Researcher: Start with the surface. The target is a bacterial DUF2019 domain-containing protein, and the binder is an antibody Fv that covers a mostly helical face of it, plus two short loop stretches. Here are the sequences.

Target: MTIDEIKIAYRMHATAHGKATMTGDYKAANRSHDELVALVPVMRSFGEAGTAALRELTEDADEAVVCWSATHLLASDEGKALGALEPLARKPGPIGFNAKMVIQQWKKGELPLP

Starting antibody, HC then LC: VH: DVQLQESGPGLVKPSQSLSLTCSVTGYLITLFHGWNWIRQFPGNKLEWMGYIAFDGDTDYNPSLKNRVSITRDTSKNQFFLKLNSVTAEDTARYYCTRLSGRNAYWGQGTLVTVSA VL: DIVMTQSQKFMSTSVGDRVSITCKASQNLDKYLAWYQQKPGQSPKLLIYSASNRHTGVPDRFTGSGSGTDFTLTINNMKSEDLADYFCQQDLENRDTFGAGTKLELK

Predicted complex (target, then binder):
Amino acid sequence: MTIDEIKIAYRMHATAHGKATMTGDYKAANRSHDELVALVPVMRSFGEAGTAALRELTEDADEAVVCWSATHLLASDEGKALGALEPLARKPGPIGFNAKMVIQQWKKGELPLP
Amino acid sequence: DVQLQESGPGLVKPSQSLSLTCSVTGYLITLFHGWNWIRQFPGNKLEWMGYIAFDGDTDYNPSLKNRVSITRDTSKNQFFLKLNSVTAEDTARYYCTRLSGRNAYWGQGTLVTVSA
Amino acid sequence: DIVMTQSQKFMSTSVGDRVSITCKASQNLDKYLAWYQQKPGQSPKLLIYSASNRHTGVPDRFTGSGSGTDFTLTINNMKSEDLADYFCQQDLENRDTFGAGTKLELK
């Protein structure tokens, strides 16, 4: 896969996870989760180009895309990742809850990342 | 790696409540994913009982709705099954699981026998 | 509920055989169908997700096929360690439903 194809797939799965979470479709959410996690090693294999792709995704209009990409960016660019997560963590709903839990666990050193 | 482990009493008397614990390691039950209870009857039939989502939202099998509840303790990374008013027909091996997608994680299962 | 039917409860087979286990859904699942293997005393283990994708570490002698309502798990060059119960699971709706299982036995 090219880096552009990976960004498209990542955005698609993150958007799908957000929609599934909002509608209580846990099977679709869990499927989308696994697809996103599977993309992380592939993105990492591109080195800095993969990191740059995650940075771009943190500026997406879809808050689920921002939450997911910022989560996966934490180990590579903590400042950018937290800058994207903190505004989300103040919002109600499941995406805000995810962002809050991600920040909390990252600060404890307990966040499970792929 | 993600691992799930069921624990609780193996013998429950009729009309009482069955209570089980799922202890999760390798992932947080509050992050992104949903988690299930599934039971397997003698004769191997599998039945989904319900789930708890990462934000605490729950859904239950309608055939069990009035008897089943799923709760959690996020500080221990555990989620729980309670099944009220049990009968011998609730005798089964109970699994906690994380399913759907590229991976499936099942605990080893715990046998619960409902008998006087 | 989505009813999952595995019409063969038992299948007699020999090492080296090609074995096909069928599963029929009462509703269109598209490709949202999983196959599990369960050996005595063990929990089910994922073999195939989304009808045709092998889970990591599953030997390539296991293949899944089908879409919609009709699905097949095929074991090529059957081995003694493949003797187990096999279950299909609809993976479309939250309320999981499973086939009753197919047990592979030696002739």

Researcher: What does that face offer an antibody?

Modeller: Three kinds of ground. One is greasy: the target's P94, F97, M101 and V102, with W68 nearby. One is charged: K27 is positive, D34 and E35 negative. Between them lie Y26, A29 and N30. In the starting model, HC covers most of this, while LC works mainly around K27 and Y26. Antibody residues are numbered straight along each chain. Everything here, structures and rankings alike, is computed; no binding has been measured.

Researcher: The starting antibody is the first parent sequence, then. Take LC D96I, in CDR-L3.

Modeller: This mutant ranks lower, so the parent sequence stays. D96 hydrogen-bonds to the target's Y26 and forms a salt bridge with K27; I96 only packs against K27. The likely reason is charge: isoleucine can't pair with a lysine.

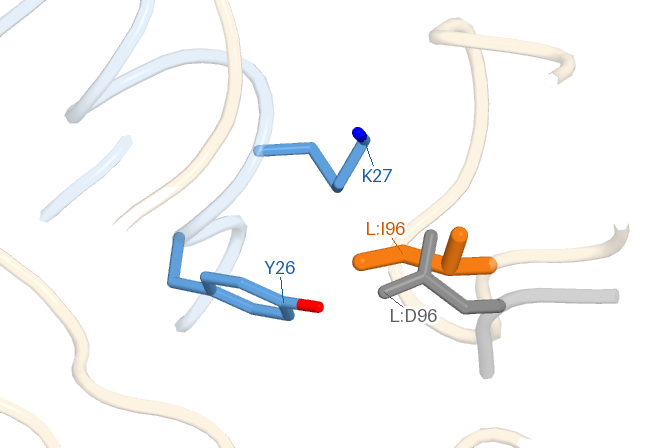
LC D96I beside the target's Y26 and K27, with the old side chain in gray, the new one in orange and the target's residues in blue. The close-ups each come from a single predicted structure, whose polar contacts are dashed; only those that persist from model to model count as bonds in the text.

Researcher: Next, HC F32Q, in CDR-H1.

Modeller: Predicted binding is weaker, and the swap is dropped. F32 packs among the target's H17, C67, W68, N98 and V102, and its backbone bonds to H17 and N98. Q32 has only slight contact with A29. A polar side chain probably can't replace the aromatic packing.

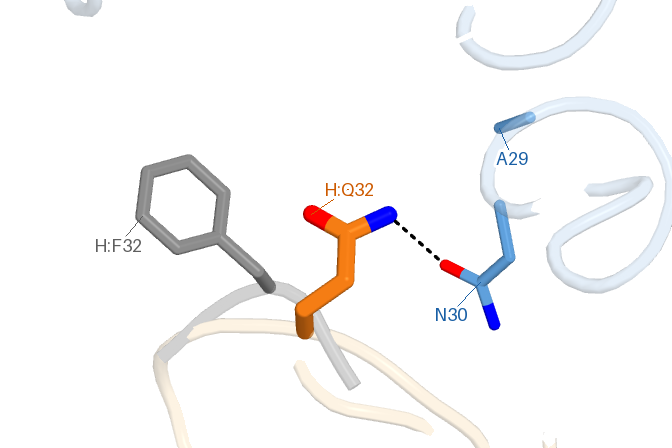
HC F32Q with the target's A29 and N30, the old binder laid onto the new pose.

Researcher: And HC R102L, in CDR-H3?

Modeller: The predicted effect is strongly negative; the parent sequence is unchanged. R102 forms a salt bridge with the target's E35 and also packs on D34 and A38. For L102 the model finds no pose worth trusting, so its new contacts can't be read. Losing a positive charge beside two acids is the plausible cause.

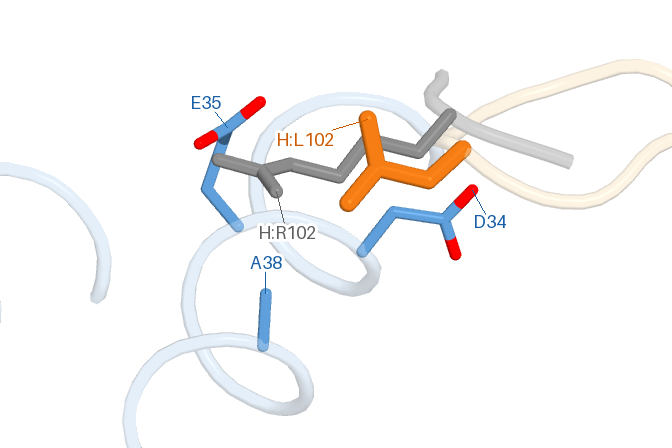
HC R102L laid onto the earlier design's pose, with the target's D34, E35 and A38.

Researcher: What about HC F54M, in CDR-H2? Methionine is greasy too.

Modeller: It's expected to hurt badly, and it isn't kept. F54 packs on the target's T21, P94, F97 and N98. The M54 model is too uncertain to show what replaces that. Perhaps this spot needs an aromatic ring, not just a greasy chain.

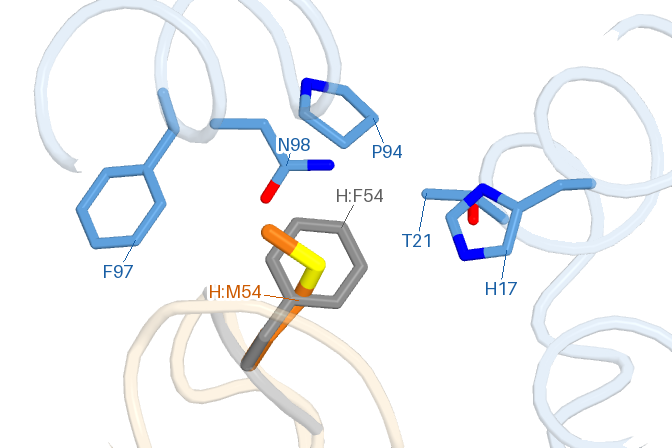
HC F54M laid onto the earlier design's pose, with the target's H17, T21, P94, F97 and N98.

Researcher: LC N94W, in CDR-L3?

Modeller: Far lower in the ranking, so N94 stays. Its side chain hydrogen-bonds to the target's backbone at G24, Y26 and K27, and it packs on D25 and Y26. W94 yields no reliable pose. Tryptophan is much larger and lacks asparagine's amide, which may be what those bonds need.

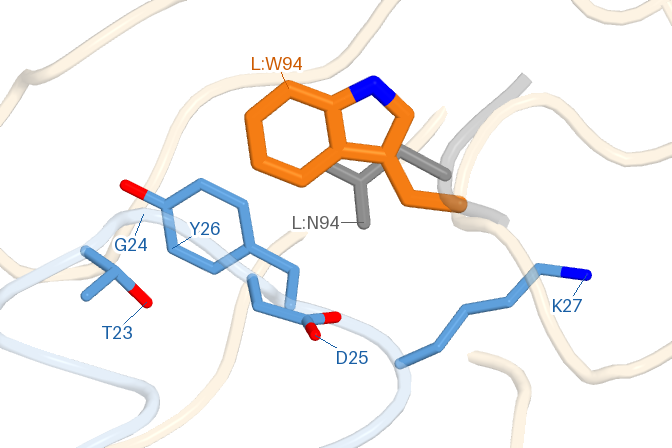
LC N94W with the target's T23, G24, D25, Y26 and K27.

Researcher: Back to HC 102, now with R102D.

Modeller: Predicted binding is weaker, and arginine stays. D102 keeps no lasting contact with the target, whereas R102 engages D34 and E35. A negative side chain facing two acids should be repelled. New hydrogen bonds from HC S100 to N30 and from the LC L92 backbone to R31 don't make up for it.

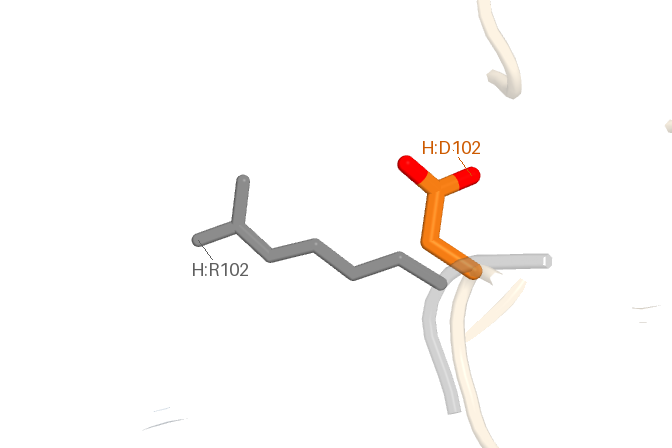
HC R102D, the old binder laid onto the new pose, with no target residue close enough to be drawn.

Researcher: HC F32S?

Modeller: This mutant also ranks below the parent sequence, which carries on. S32 gains a hydrogen bond to the target's H17 but gives up F32's packing on W68, N98 and V102. Nearby, HC L31 loses M101 and V102. Serine is probably too small to fill the space.

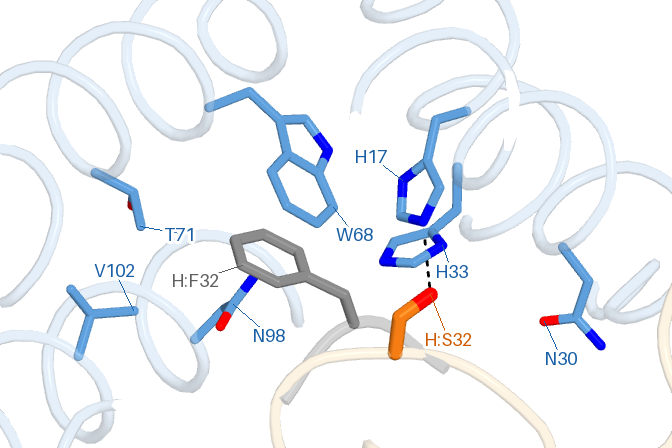
HC F32S with the target's H17, N30, H33, W68, T71, N98 and V102.

Researcher: Then HC F32L, which at least stays greasy.

Modeller: It is expected to hurt, and by a large margin; F32 remains. No dependable pose comes out, so there are no new contacts to compare with F32's. Together with glutamine and serine, it suggests that the aromatic ring matters here, though the contacts don't show why leucine falls furthest.

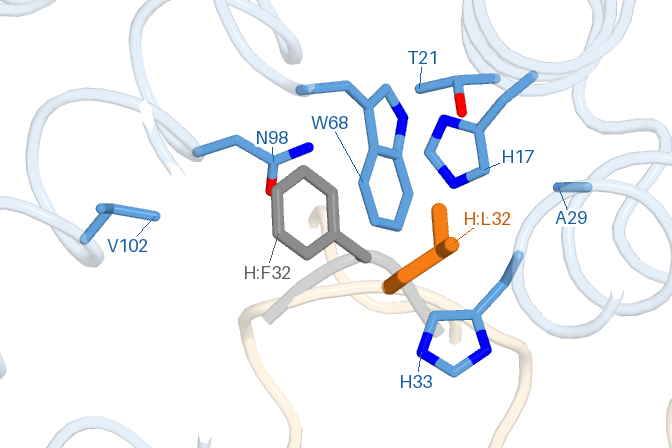
HC F32L laid onto the earlier design's pose, with the target's H17, T21, A29, H33, W68, N98 and V102.

Researcher: HC D55Y, in CDR-H2?

Modeller: Predicted binding is stronger, and this swap joins the parent sequence. D55 packs only on the target's F97; Y55 packs on G93, P94 and F97. An aromatic side chain likely suits this greasy patch better than a charged one.

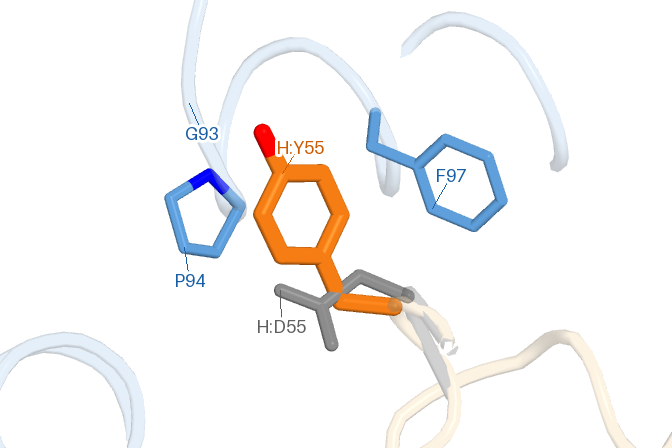
HC D55Y with the target's G93, P94 and F97.

Researcher: With Y55 in place, what does HC G34Y do in CDR-H1?

Modeller: It ranks far higher and is carried forward. G34 offers only a backbone hydrogen bond to the target's N30. Y34 keeps that bond and packs on T21, G24, Y26 and A29, while HC Y55 gains a hydrogen bond to T21's backbone. The simplest reading is that a large aromatic side chain covers surface that glycine leaves bare.

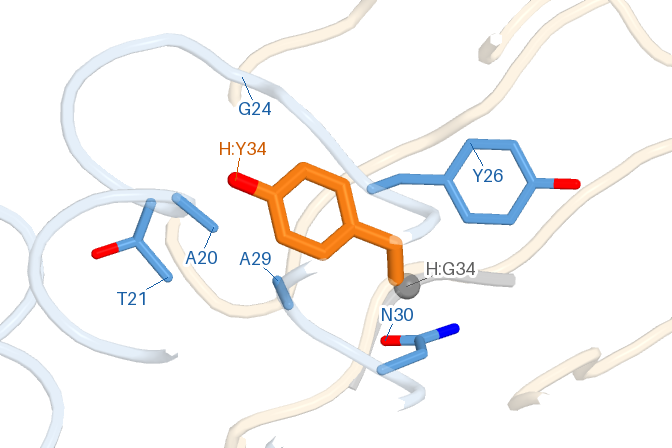
HC G34Y with the target's A20, T21, G24, Y26, A29 and N30.

Researcher: Now HC L31F, also in CDR-H1.

Modeller: No real change in rank, so the parent sequence keeps L31. Leucine packs on the target's M101, V102 and P112; F31 packs on M101, Q105, L111 and P112. One greasy side chain seems to trade for another at little net cost or gain.

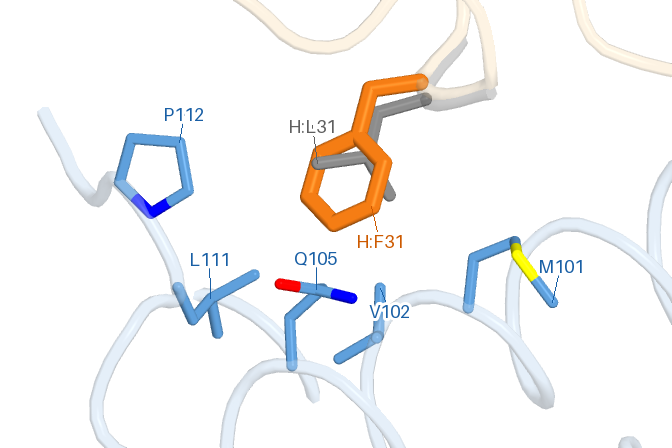
HC L31F with the target's M101, V102, Q105, L111 and P112.

Researcher: HC F54V, in the new parent sequence?

Modeller: The predicted effect is negative, and F54 stays. It packs on the target's H17, T21, P94, F97 and N98, while V54 only grazes F97 and N98. Valine is smaller and has no ring, which fits the loss. The contacts don't explain why methionine, tried in an earlier parent, drops further.

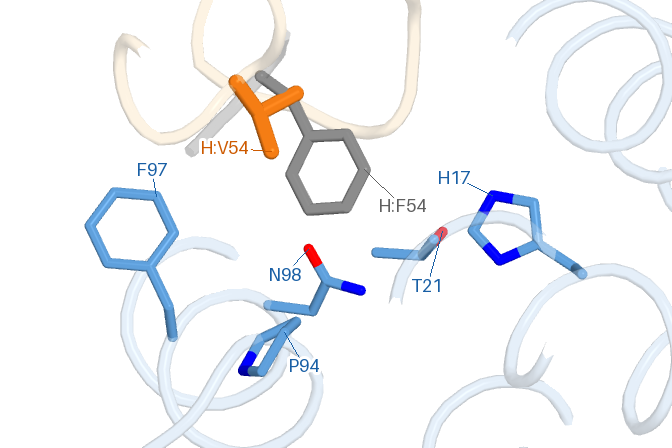
HC F54V with the target's H17, T21, P94, F97 and N98.

Researcher: LC D91F, in CDR-L3?

Modeller: Predicted binding is much weaker, so D91 is retained. It forms a salt bridge with the target's K27. F91 packs on K27 instead, and its backbone bonds to R31. Neither seems to make up for the lost negative charge.

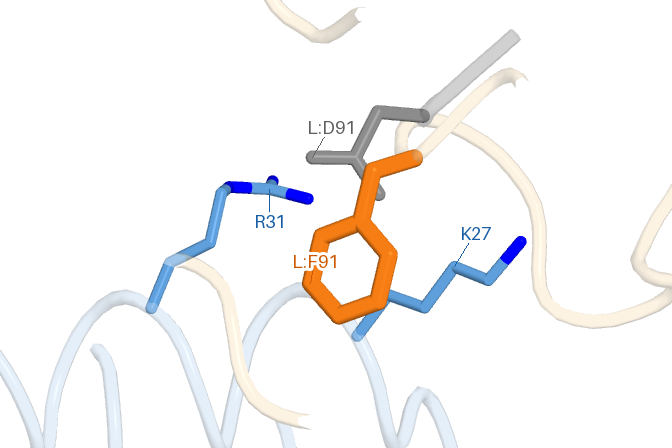
LC D91F with the target's K27 and R31.

Researcher: LC N94P?

Modeller: This one falls far down the ranking, and asparagine stays. P94 still packs on the target's D25 and Y26, but N94's side-chain hydrogen bonds to the backbone of G24 and Y26 are gone. Proline has no amide side chain to make them, so packing alone appears not to be enough.

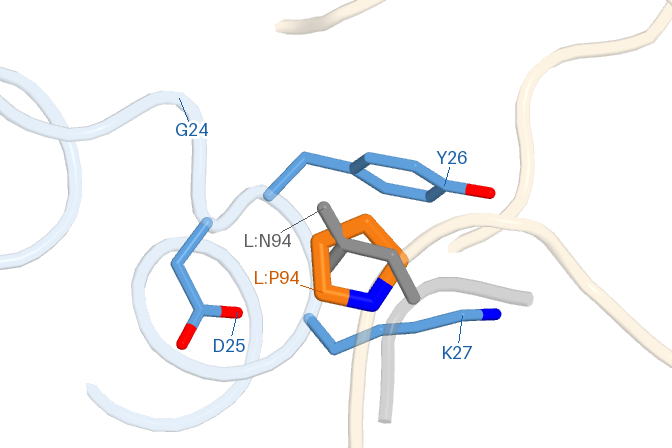
LC N94P with the target's G24, D25, Y26 and K27.

Researcher: Does an aromatic do any better at LC 96, as D96F?

Modeller: It's expected to hurt, and heavily; the parent sequence holds. F96 packs on the target's Y26 and K27, and its backbone bonds to Y26, but D96's salt bridge with K27 disappears. As with isoleucine, the missing negative charge is the likely culprit.

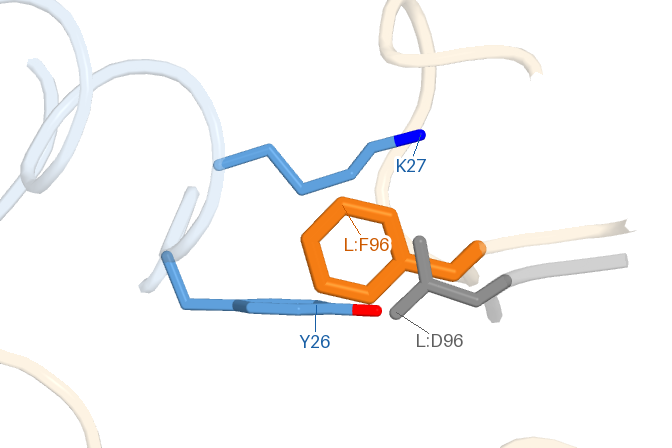
LC D96F with the target's Y26 and K27.

Researcher: HC H33T, in CDR-H1?

Modeller: This mutant ranks higher and becomes the new parent sequence. That is surprising on contacts alone: HC H33 hydrogen-bonds to the target's H33 and D34, and T33 keeps only the packing on N30 and H33. However, HC R98 now forms a salt bridge with D34, which may help offset the loss. The cause remains uncertain.

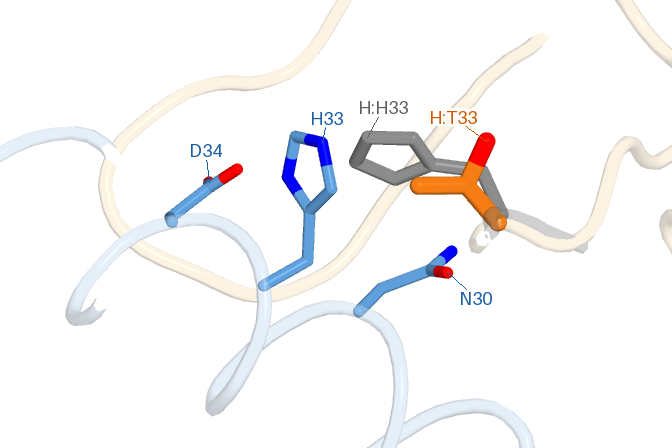
HC H33T with the target's N30, H33 and D34.

Researcher: HC G26F, at the start of CDR-H1?

Modeller: About level with the parent sequence, so it isn't adopted. Both G26 and F26 come only marginally near the target's P112. A bigger side chain that finds no new surface has little to offer.

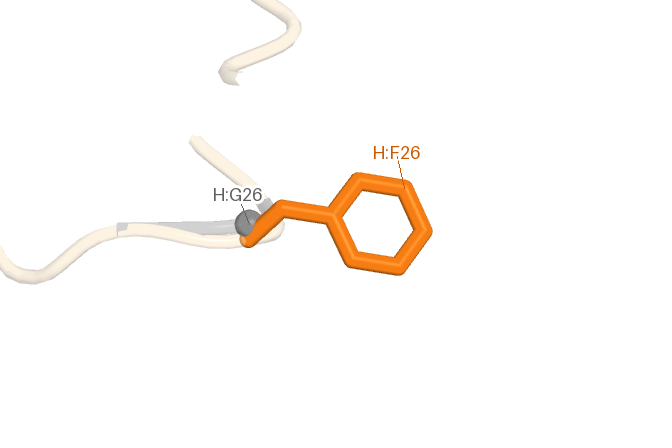
HC G26F, with no target residue close enough to be drawn.

Researcher: Last, HC Y34I, at the position that was glycine at the start.

Modeller: Predicted binding is far weaker, and Y34 stays. Tyrosine packs on the target's G24, Y26 and A29, and its backbone bonds to N30; I34 packs only on Y26. Isoleucine is smaller and not aromatic, so it probably covers too little.

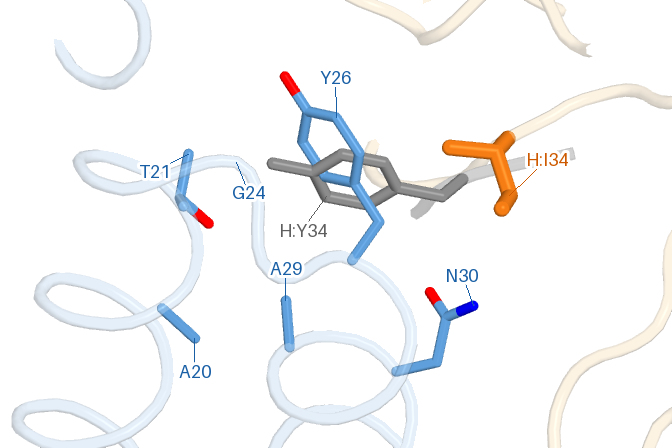
HC Y34I with the target's A20, T21, G24, Y26, A29 and N30.

Researcher: Where does that leave the best design?

Modeller: It is the starting antibody with HC G34Y/H33T/D55Y, and it ranks far above the start.

Final antibody, HC then LC: VH: DVQLQESGPGLVKPSQSLSLTCSVTGYLITLFTYWNWIRQFPGNKLEWMGYIAFYGDTDYNPSLKNRVSITRDTSKNQFFLKLNSVTAEDTARYYCTRLSGRNAYWGQGTLVTVSA VL: DIVMTQSQKFMSTSVGDRVSITCKASQNLDKYLAWYQQKPGQSPKLLIYSASNRHTGVPDRFTGSGSGTDFTLTINNMKSEDLADYFCQQDLENRDTFGAGTKLELK

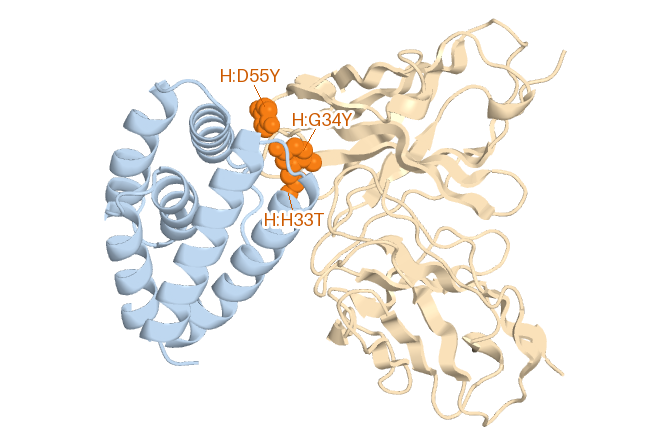
The whole final complex, with the target in pale blue, the binder in pale orange and the side chains that differ from the start as orange spheres.

Researcher: So what does this target want from a binder?

Modeller: The predictions favor aromatic side chains from HC over the greasy and central ground. F32 belongs near the target's H17, W68 and V102, and F54 near P94 and F97; every replacement tried at either one ranks lower. Y55 beats aspartate beside P94 and F97. Y34 beats both glycine and isoleucine near G24, Y26 and A29. At HC 31, leucine and phenylalanine do about equally well.

Charge has to be matched. The target's K27 favors the acids LC D91 and D96, and greasy replacements at either one lose out even when they still touch the lysine. The target's D34 and E35 favor a positive HC R102; neither leucine nor aspartate serves there. LC N94 should keep its amide, since both tryptophan and proline rank far lower.

HC T33 is the least certain lesson: it outranks histidine, but its own contacts don't say why. The things to avoid are losing the ring at HC 32, 34 or 54, removing the charges that face K27 or the D34/E35 pair, and counting on extra bulk where it reaches no target surface, as at HC 26.